# Tuning a nanobody against a Streptomyces B3/B4 domain protein

The target is a B3/B4 tRNA-binding domain-containing protein from Streptomyces, possibly just one domain of it: MTQPGVGPSVPTLLGRQPRPPAHTGFDRLAVVVAAPDMKRLELAVDDRRGKLAEAAEYARENAKCYSDWFTRNGHASPLAGQLRAVADGRPLRGPAPVRALLHCELSHGVLMGVQDFDAVRGPVRVEYAAAGDEFAGFRSTVTCGAGEPVLRDDAGIFASVFQGPDARTGITRDTERLLFLVFDAPGLSPERFEAAVHDVSALLDEAGGAPRAERVDLA

The starting binder is a 120-residue nanobody: QVQLQESGGGLVQAGGSLRLSCAASGSTDRINATGWYRQAPGKEREQVAGITRDGSTNYADSVKGRFTISRDNDTVYLQMNSLKPEDTAVYYCAAFFQYGSSPWARFPYWGQGTQVTVSS

All structures and binding outcomes here are computed rather than measured. Numbering runs sequentially along each chain, without an antibody scheme.

The nanobody binds mainly through CDR3. Its W104 sits among target residues that include G113, A159, V161, P165 and F183, while its F107 meets a hydrophobic patch of target V98, L101, V114 and I171. Binder Y99 lies along the target's R93–P95 loop, and binder F96, R106 and P108 gather around target F138. Each candidate is built on, and compared with, the working design, meaning the best one so far.

## The CDR3 tip and its flanks

Carrying G100S, the modelled complex appears about as stable as the starting one, so glycine stays. G100 only grazes target Q82 and L102, whereas serine rests against Q82. Next door, binder S101 trades its hydrogen bonds to the backbone of target P78 and Q82 for one to the Q82 side chain, plausibly an even exchange.

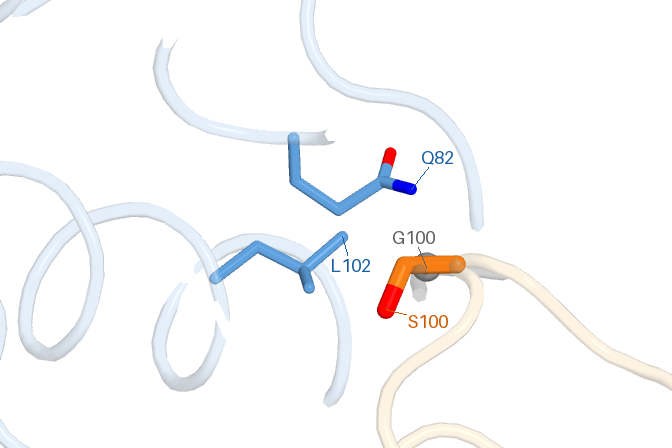
G100S, with the old residue in gray, the new one in orange and target Q82 and L102 in blue. Here and below, any dashes link polar atoms that lie close in one sampled model; the text goes by what most predictions agree on, which may be fewer bonds.

N58Q, S102R and W104Y together render the binder far less potent in the prediction, and are dropped. Originally, N58 skims target R139, S102 pairs backbone to backbone with target P78, and W104 fills its pocket. The candidate has no reliable bound structure, so there are no new contacts to read. Arginine may be too bulky at 102, but this triple cannot establish that.

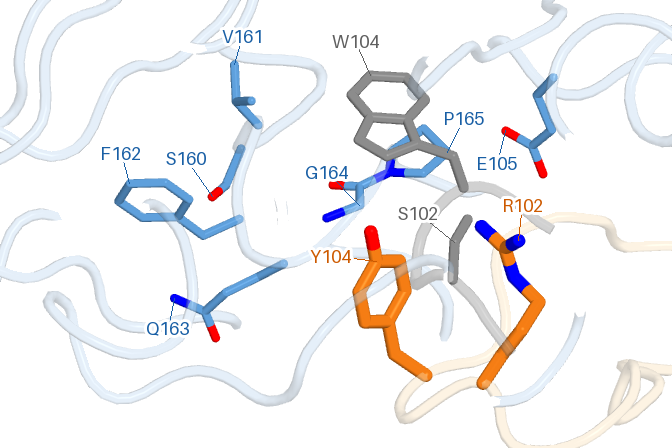
W104Y and S102R overlaid on the working design's pose, with target E105 and S160–P165.

There is reason to expect that T52S, P103I and R106L make binding weaker, so they are not kept. Position 52 stays marginal beside target R139. Isoleucine at 103 exchanges target F70 for G164, and leucine at 106 keeps target F138 but cannot make arginine's hydrogen bond to the Q163 backbone. Binder S102 also loses its backbone bond to target P78, suggesting that the rigid proline helps shape the tip.

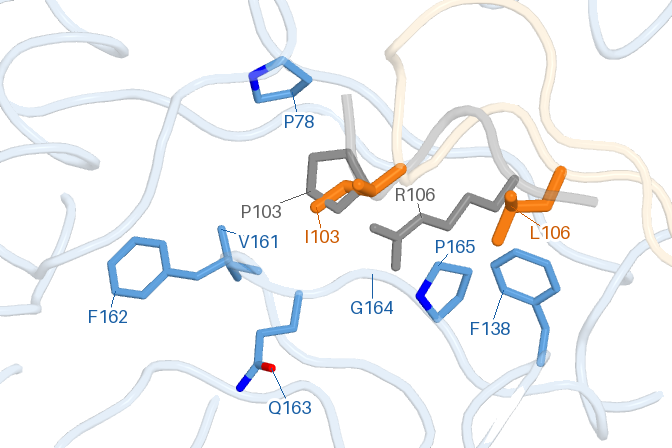
P103I and R106L near target P78, F138 and V161–P165.

With Y99V, R106G and F107L, predicted affinity falls steeply, and the working design stands. All three side chains shrink. Valine at 99 gives up tyrosine's contacts with target R93–P95 and V98 and touches Q82 instead. Glycine at 106 makes no lasting contact, and leucine at 107 retains only target V98. The combined loss of packing is the likely cause.

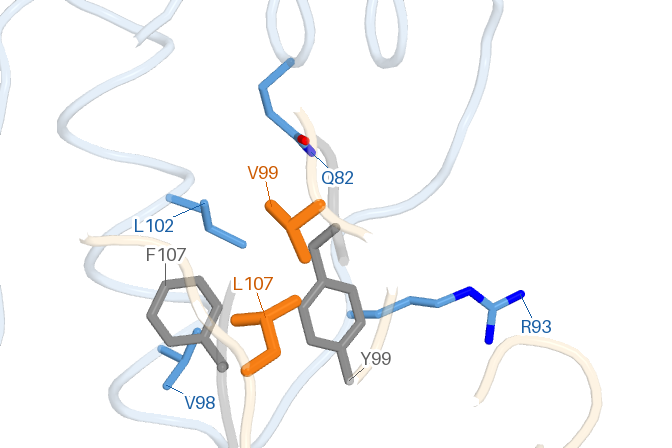
F107L and Y99V with target Q82, R93, V98 and L102, the old binder overlaid on the new pose.

Per the model, R106I probably leaves affinity about where it is, and arginine stays. Isoleucine still leans on target F138 but loses the hydrogen bond to the target's Q163 backbone. Because this mutation comes alone, it suggests that the bond and the positive charge are dispensable as long as F138 is covered.

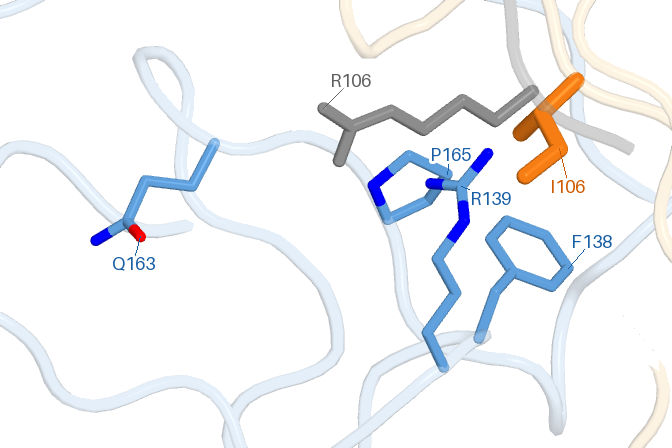
R106I beside target F138, R139, Q163 and P165.

## The loop beside the target's helices

For F96M, S101F and S102K, the call is much weaker predicted binding, and none is carried forward. The mutations remove an aromatic ring from target F138 and R139 and replace two small serines that hydrogen-bond around target P78. Crowding against that helix is a reasonable guess, but the candidate cannot be placed reliably enough to check.

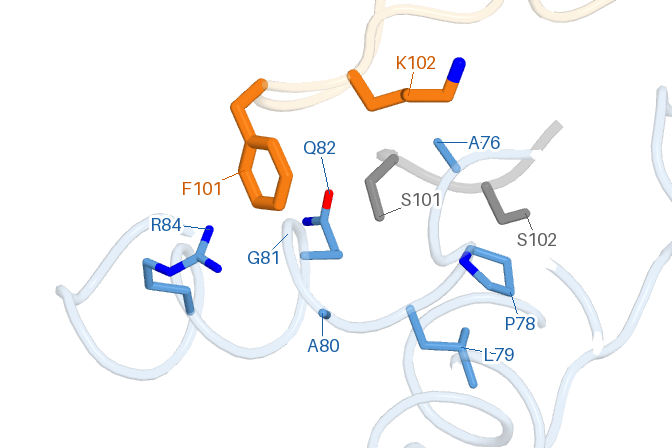
S101F and S102K overlaid on the working design's pose, near target P78, Q82 and R84.

Carrying T52V, S102Y and F107Y, the modelled complex appears far less stable, so this candidate is set aside. Again no trustworthy pose emerges. T52 is peripheral to begin with, which directs suspicion to the tyrosines: one adds bulk beside target P78, and the other brings a hydroxyl to the nonpolar patch around target V98 and V114. Either could be costly.

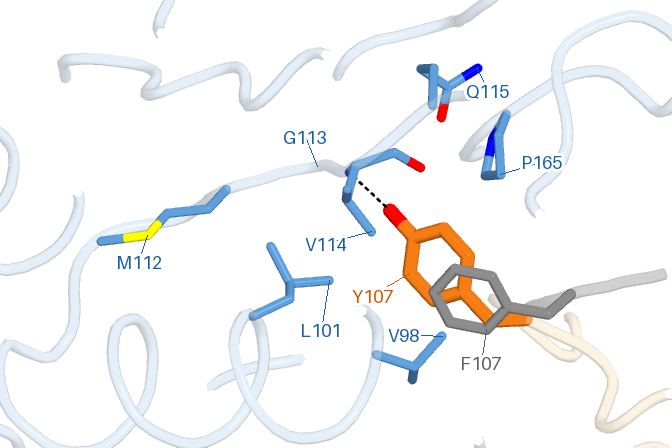
F107Y with target V98, L101, M112–Q115 and P165.

G100F, S101P and F107L render the binder far less potent by prediction, and are discarded. Phenylalanine at 100 gains packing against target Q82, L92, R93 and L102, but proline at 101 has neither serine's hydroxyl nor a backbone NH to donate. Leucine at 107 loses target L101 and V114 while picking up F138. The whole pose shifts, and binder Y99 leaves target G94, P95 and V98, so the local gains seem to come at the expense of the overall fit.

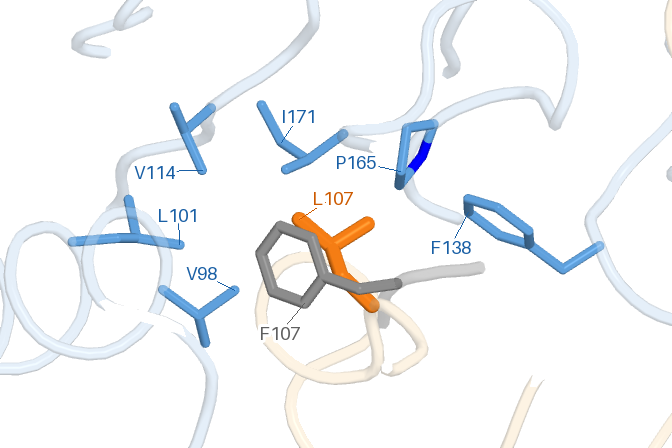
F107L among target V98, L101, V114, F138 and I171.

Expect T52G, F97Y and G100R to make binding much weaker, which leaves the working design unchanged. Positions 52 and 97 make only glancing contact before and after. Arginine at 100 reaches target Q82 and L102 and bonds to the P91 backbone, but it also brings its charge close to target R90. Repulsion, or too much bulk in place of a flexible glycine, could explain the drop.

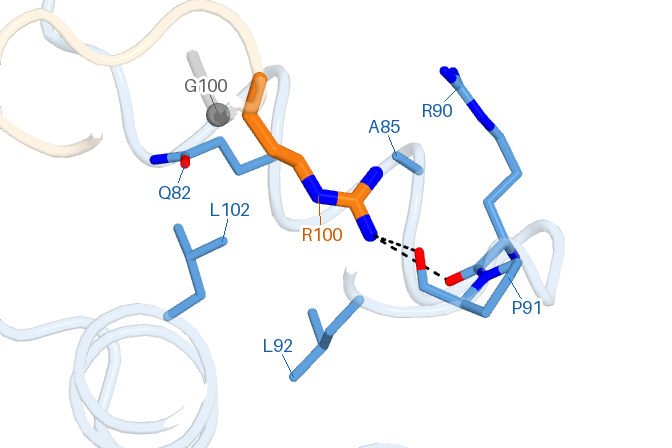
G100R near target Q82, R90, P91 and L102.

With N32D, S102N and P108A, predicted affinity increases, and this becomes the working design. Asparagine at 102 keeps the backbone pairing with target P78 and adds hydrogen bonds to target E105 and the M112 backbone. Its short amide apparently reaches partners that serine cannot. Position 32 goes from no stable contact to brushing target R139, while alanine at 108 keeps target F138 but lets go of A167 and G170. The contacts point toward S102N, though no candidate isolates it.

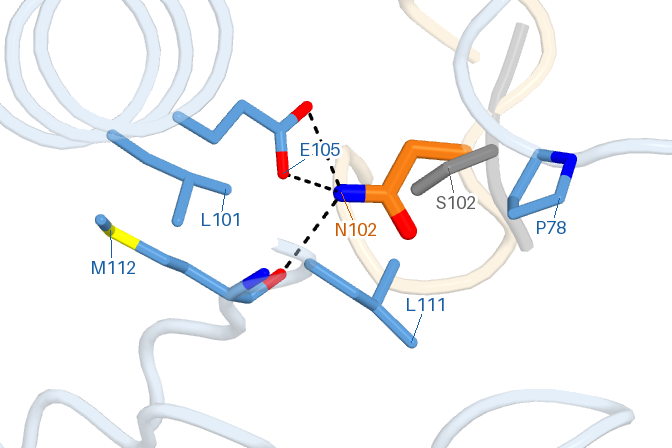
S102N with target P78, L101, E105, L111 and M112.

## The central pocket and the F138–R139 loop

Per the model, W104Y, R106L and F107L together probably boost affinity, and all are carried forward. Tyrosine at 104 keeps much of tryptophan's packing, including target G113, Q115, P165 and F183, and hydrogen-bonds to the backbone of target S160 in place of V161. Leucine at 106 still covers target F138, and leucine at 107 holds target P95, I171 and T172 while losing V98. In the framework, binder Y37 gains a bond to the target's G137 backbone.

Each of these mutations has already appeared in a losing candidate. Those losses may have come from the accompanying mutations, or the smaller side chains may fit only in the updated loop.

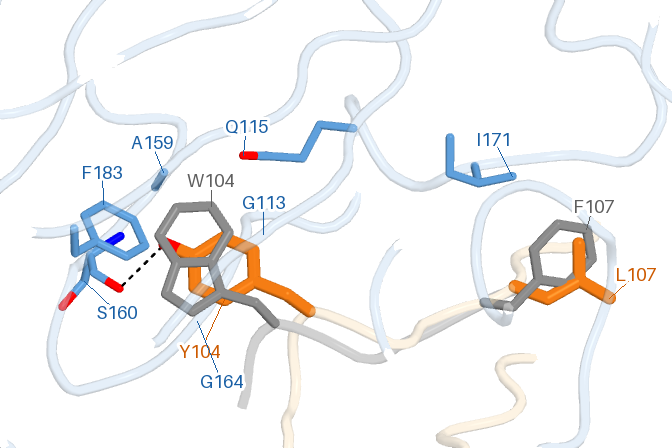
W104Y and F107L with target G113, Q115, S160, I171 and F183.

For A33V alone, the call is improved predicted binding, and valine joins the working design. This CDR1 position rests against target R139 both before and after, so the contacts do not explain the gain. Valine's extra methyl groups may simply fit more snugly along the arginine's hydrocarbon stem.

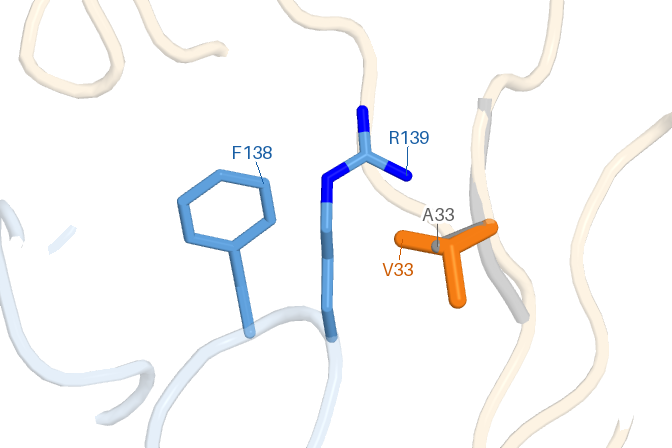
A33V beside target F138 and R139.

Carrying N58Y, F96Y and L106I, the modelled complex appears less stable, and the candidate is dropped. Tyrosine at 58 exchanges a hydrogen bond to the target's R139 backbone for one to T141. Tyrosine at 96 keeps target F138 but loses A167, and isoleucine at 106 touches F138 just as leucine does. These changes alone do not reveal which mutation is responsible.

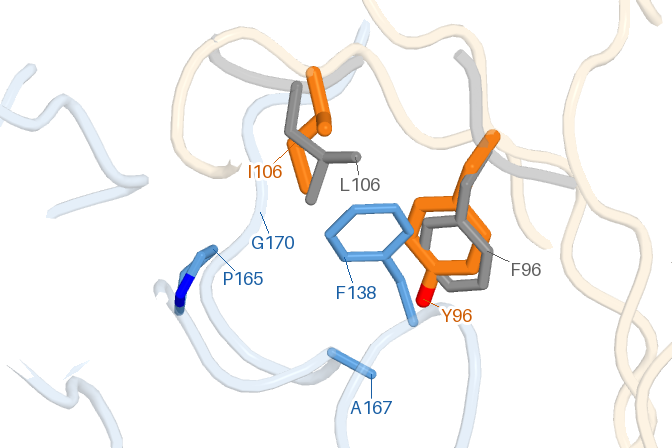
L106I and F96Y near target F138, P165, A167 and G170.

F96Y by itself renders the binder less potent in the prediction, so phenylalanine stays. Tyrosine keeps the packing against target F138 and A167 and even adds a hydrogen bond to the A167 backbone, while binder N102 loses its packing against target P78. One reading is that taking the hydroxyl out of water costs more than the new bond returns.

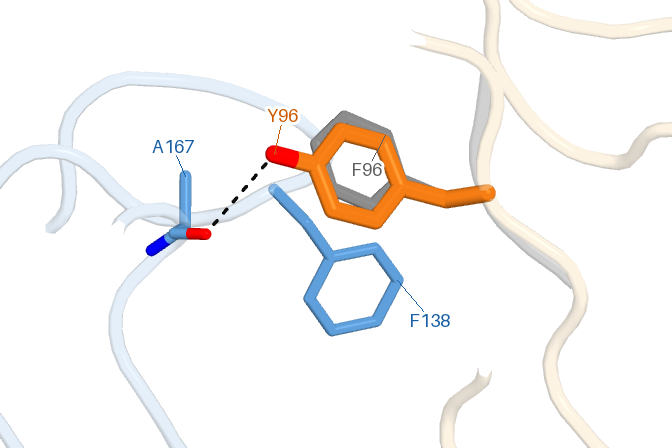
F96Y with target F138 and A167.

## Both sides of the CDR3 tip

There is reason to expect that Y99W, S101N and P103W make binding far weaker, and they are not kept. Tryptophan at 99 meets the same target residues as tyrosine, but asparagine at 101 loses serine's bond to the target's P78 backbone. Tryptophan at 103 leaves target F138 and spreads over F162–P165. Meanwhile, binder N102 loses its bond to target M112, and binder Y104 loses target Q115 and A159. The added bulk seems to unseat these neighbors.

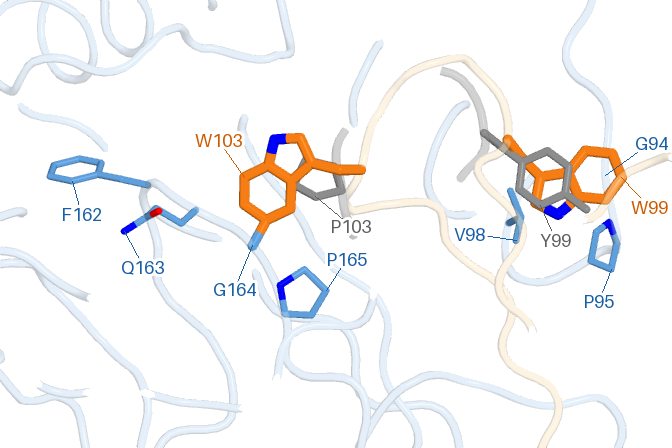
Y99W and P103W with target G94, P95, V98 and F162–P165.

## The interface as a whole

The best design carries N32D, A33V, S102N, W104Y, R106L, F107L and P108A. It has a confidently modelled interface and is predicted to bind far better than the start.

Its sequence is: QVQLQESGGGLVQAGGSLRLSCAASGSTDRIDVTGWYRQAPGKEREQVAGITRDGSTNYADSVKGRFTISRDNDTVYLQMNSLKPEDTAVYYCAAFFQYGSNPYALLAYWGQGTQVTVSS

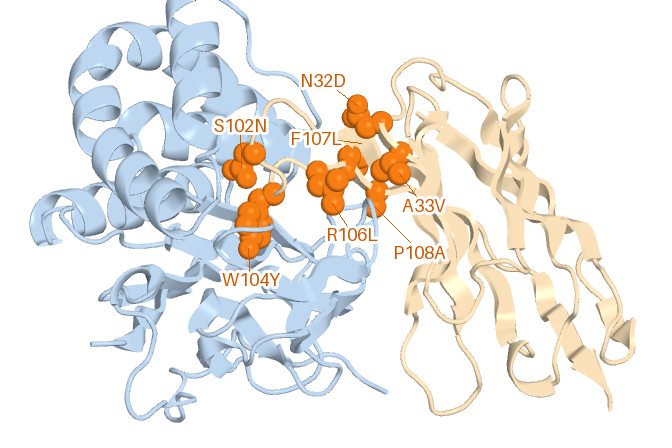
The final complex, with the target in pale blue, the binder in pale orange and the mutated side chains as orange spheres.

The predictions favor a CDR3 with an aromatic residue at 104 in the pocket lined by target G113, P165 and F183, and tyrosine at 99 along target R93–P95. Between them they favor a compact tip: glycine or serine at 100, serine at 101, proline at 103, and asparagine at 102 to reach target E105 and M112.

Around target F138 and R139, they favor nonpolar packing from binder F96, V33 and L106, with single mutations supporting the choices at 96 and 33. Leucine at 107 is enough against target I171 in the final loop, and binder Y37, E44, Q47 and N58 add polar contacts outside CDR3.

The predictions argue against a hydroxyl at 96, even one that finds a partner. Less directly, since the evidence comes from combined mutations, they also argue against bulky side chains at 100–103 and against stripping away the packing at 99 and 106.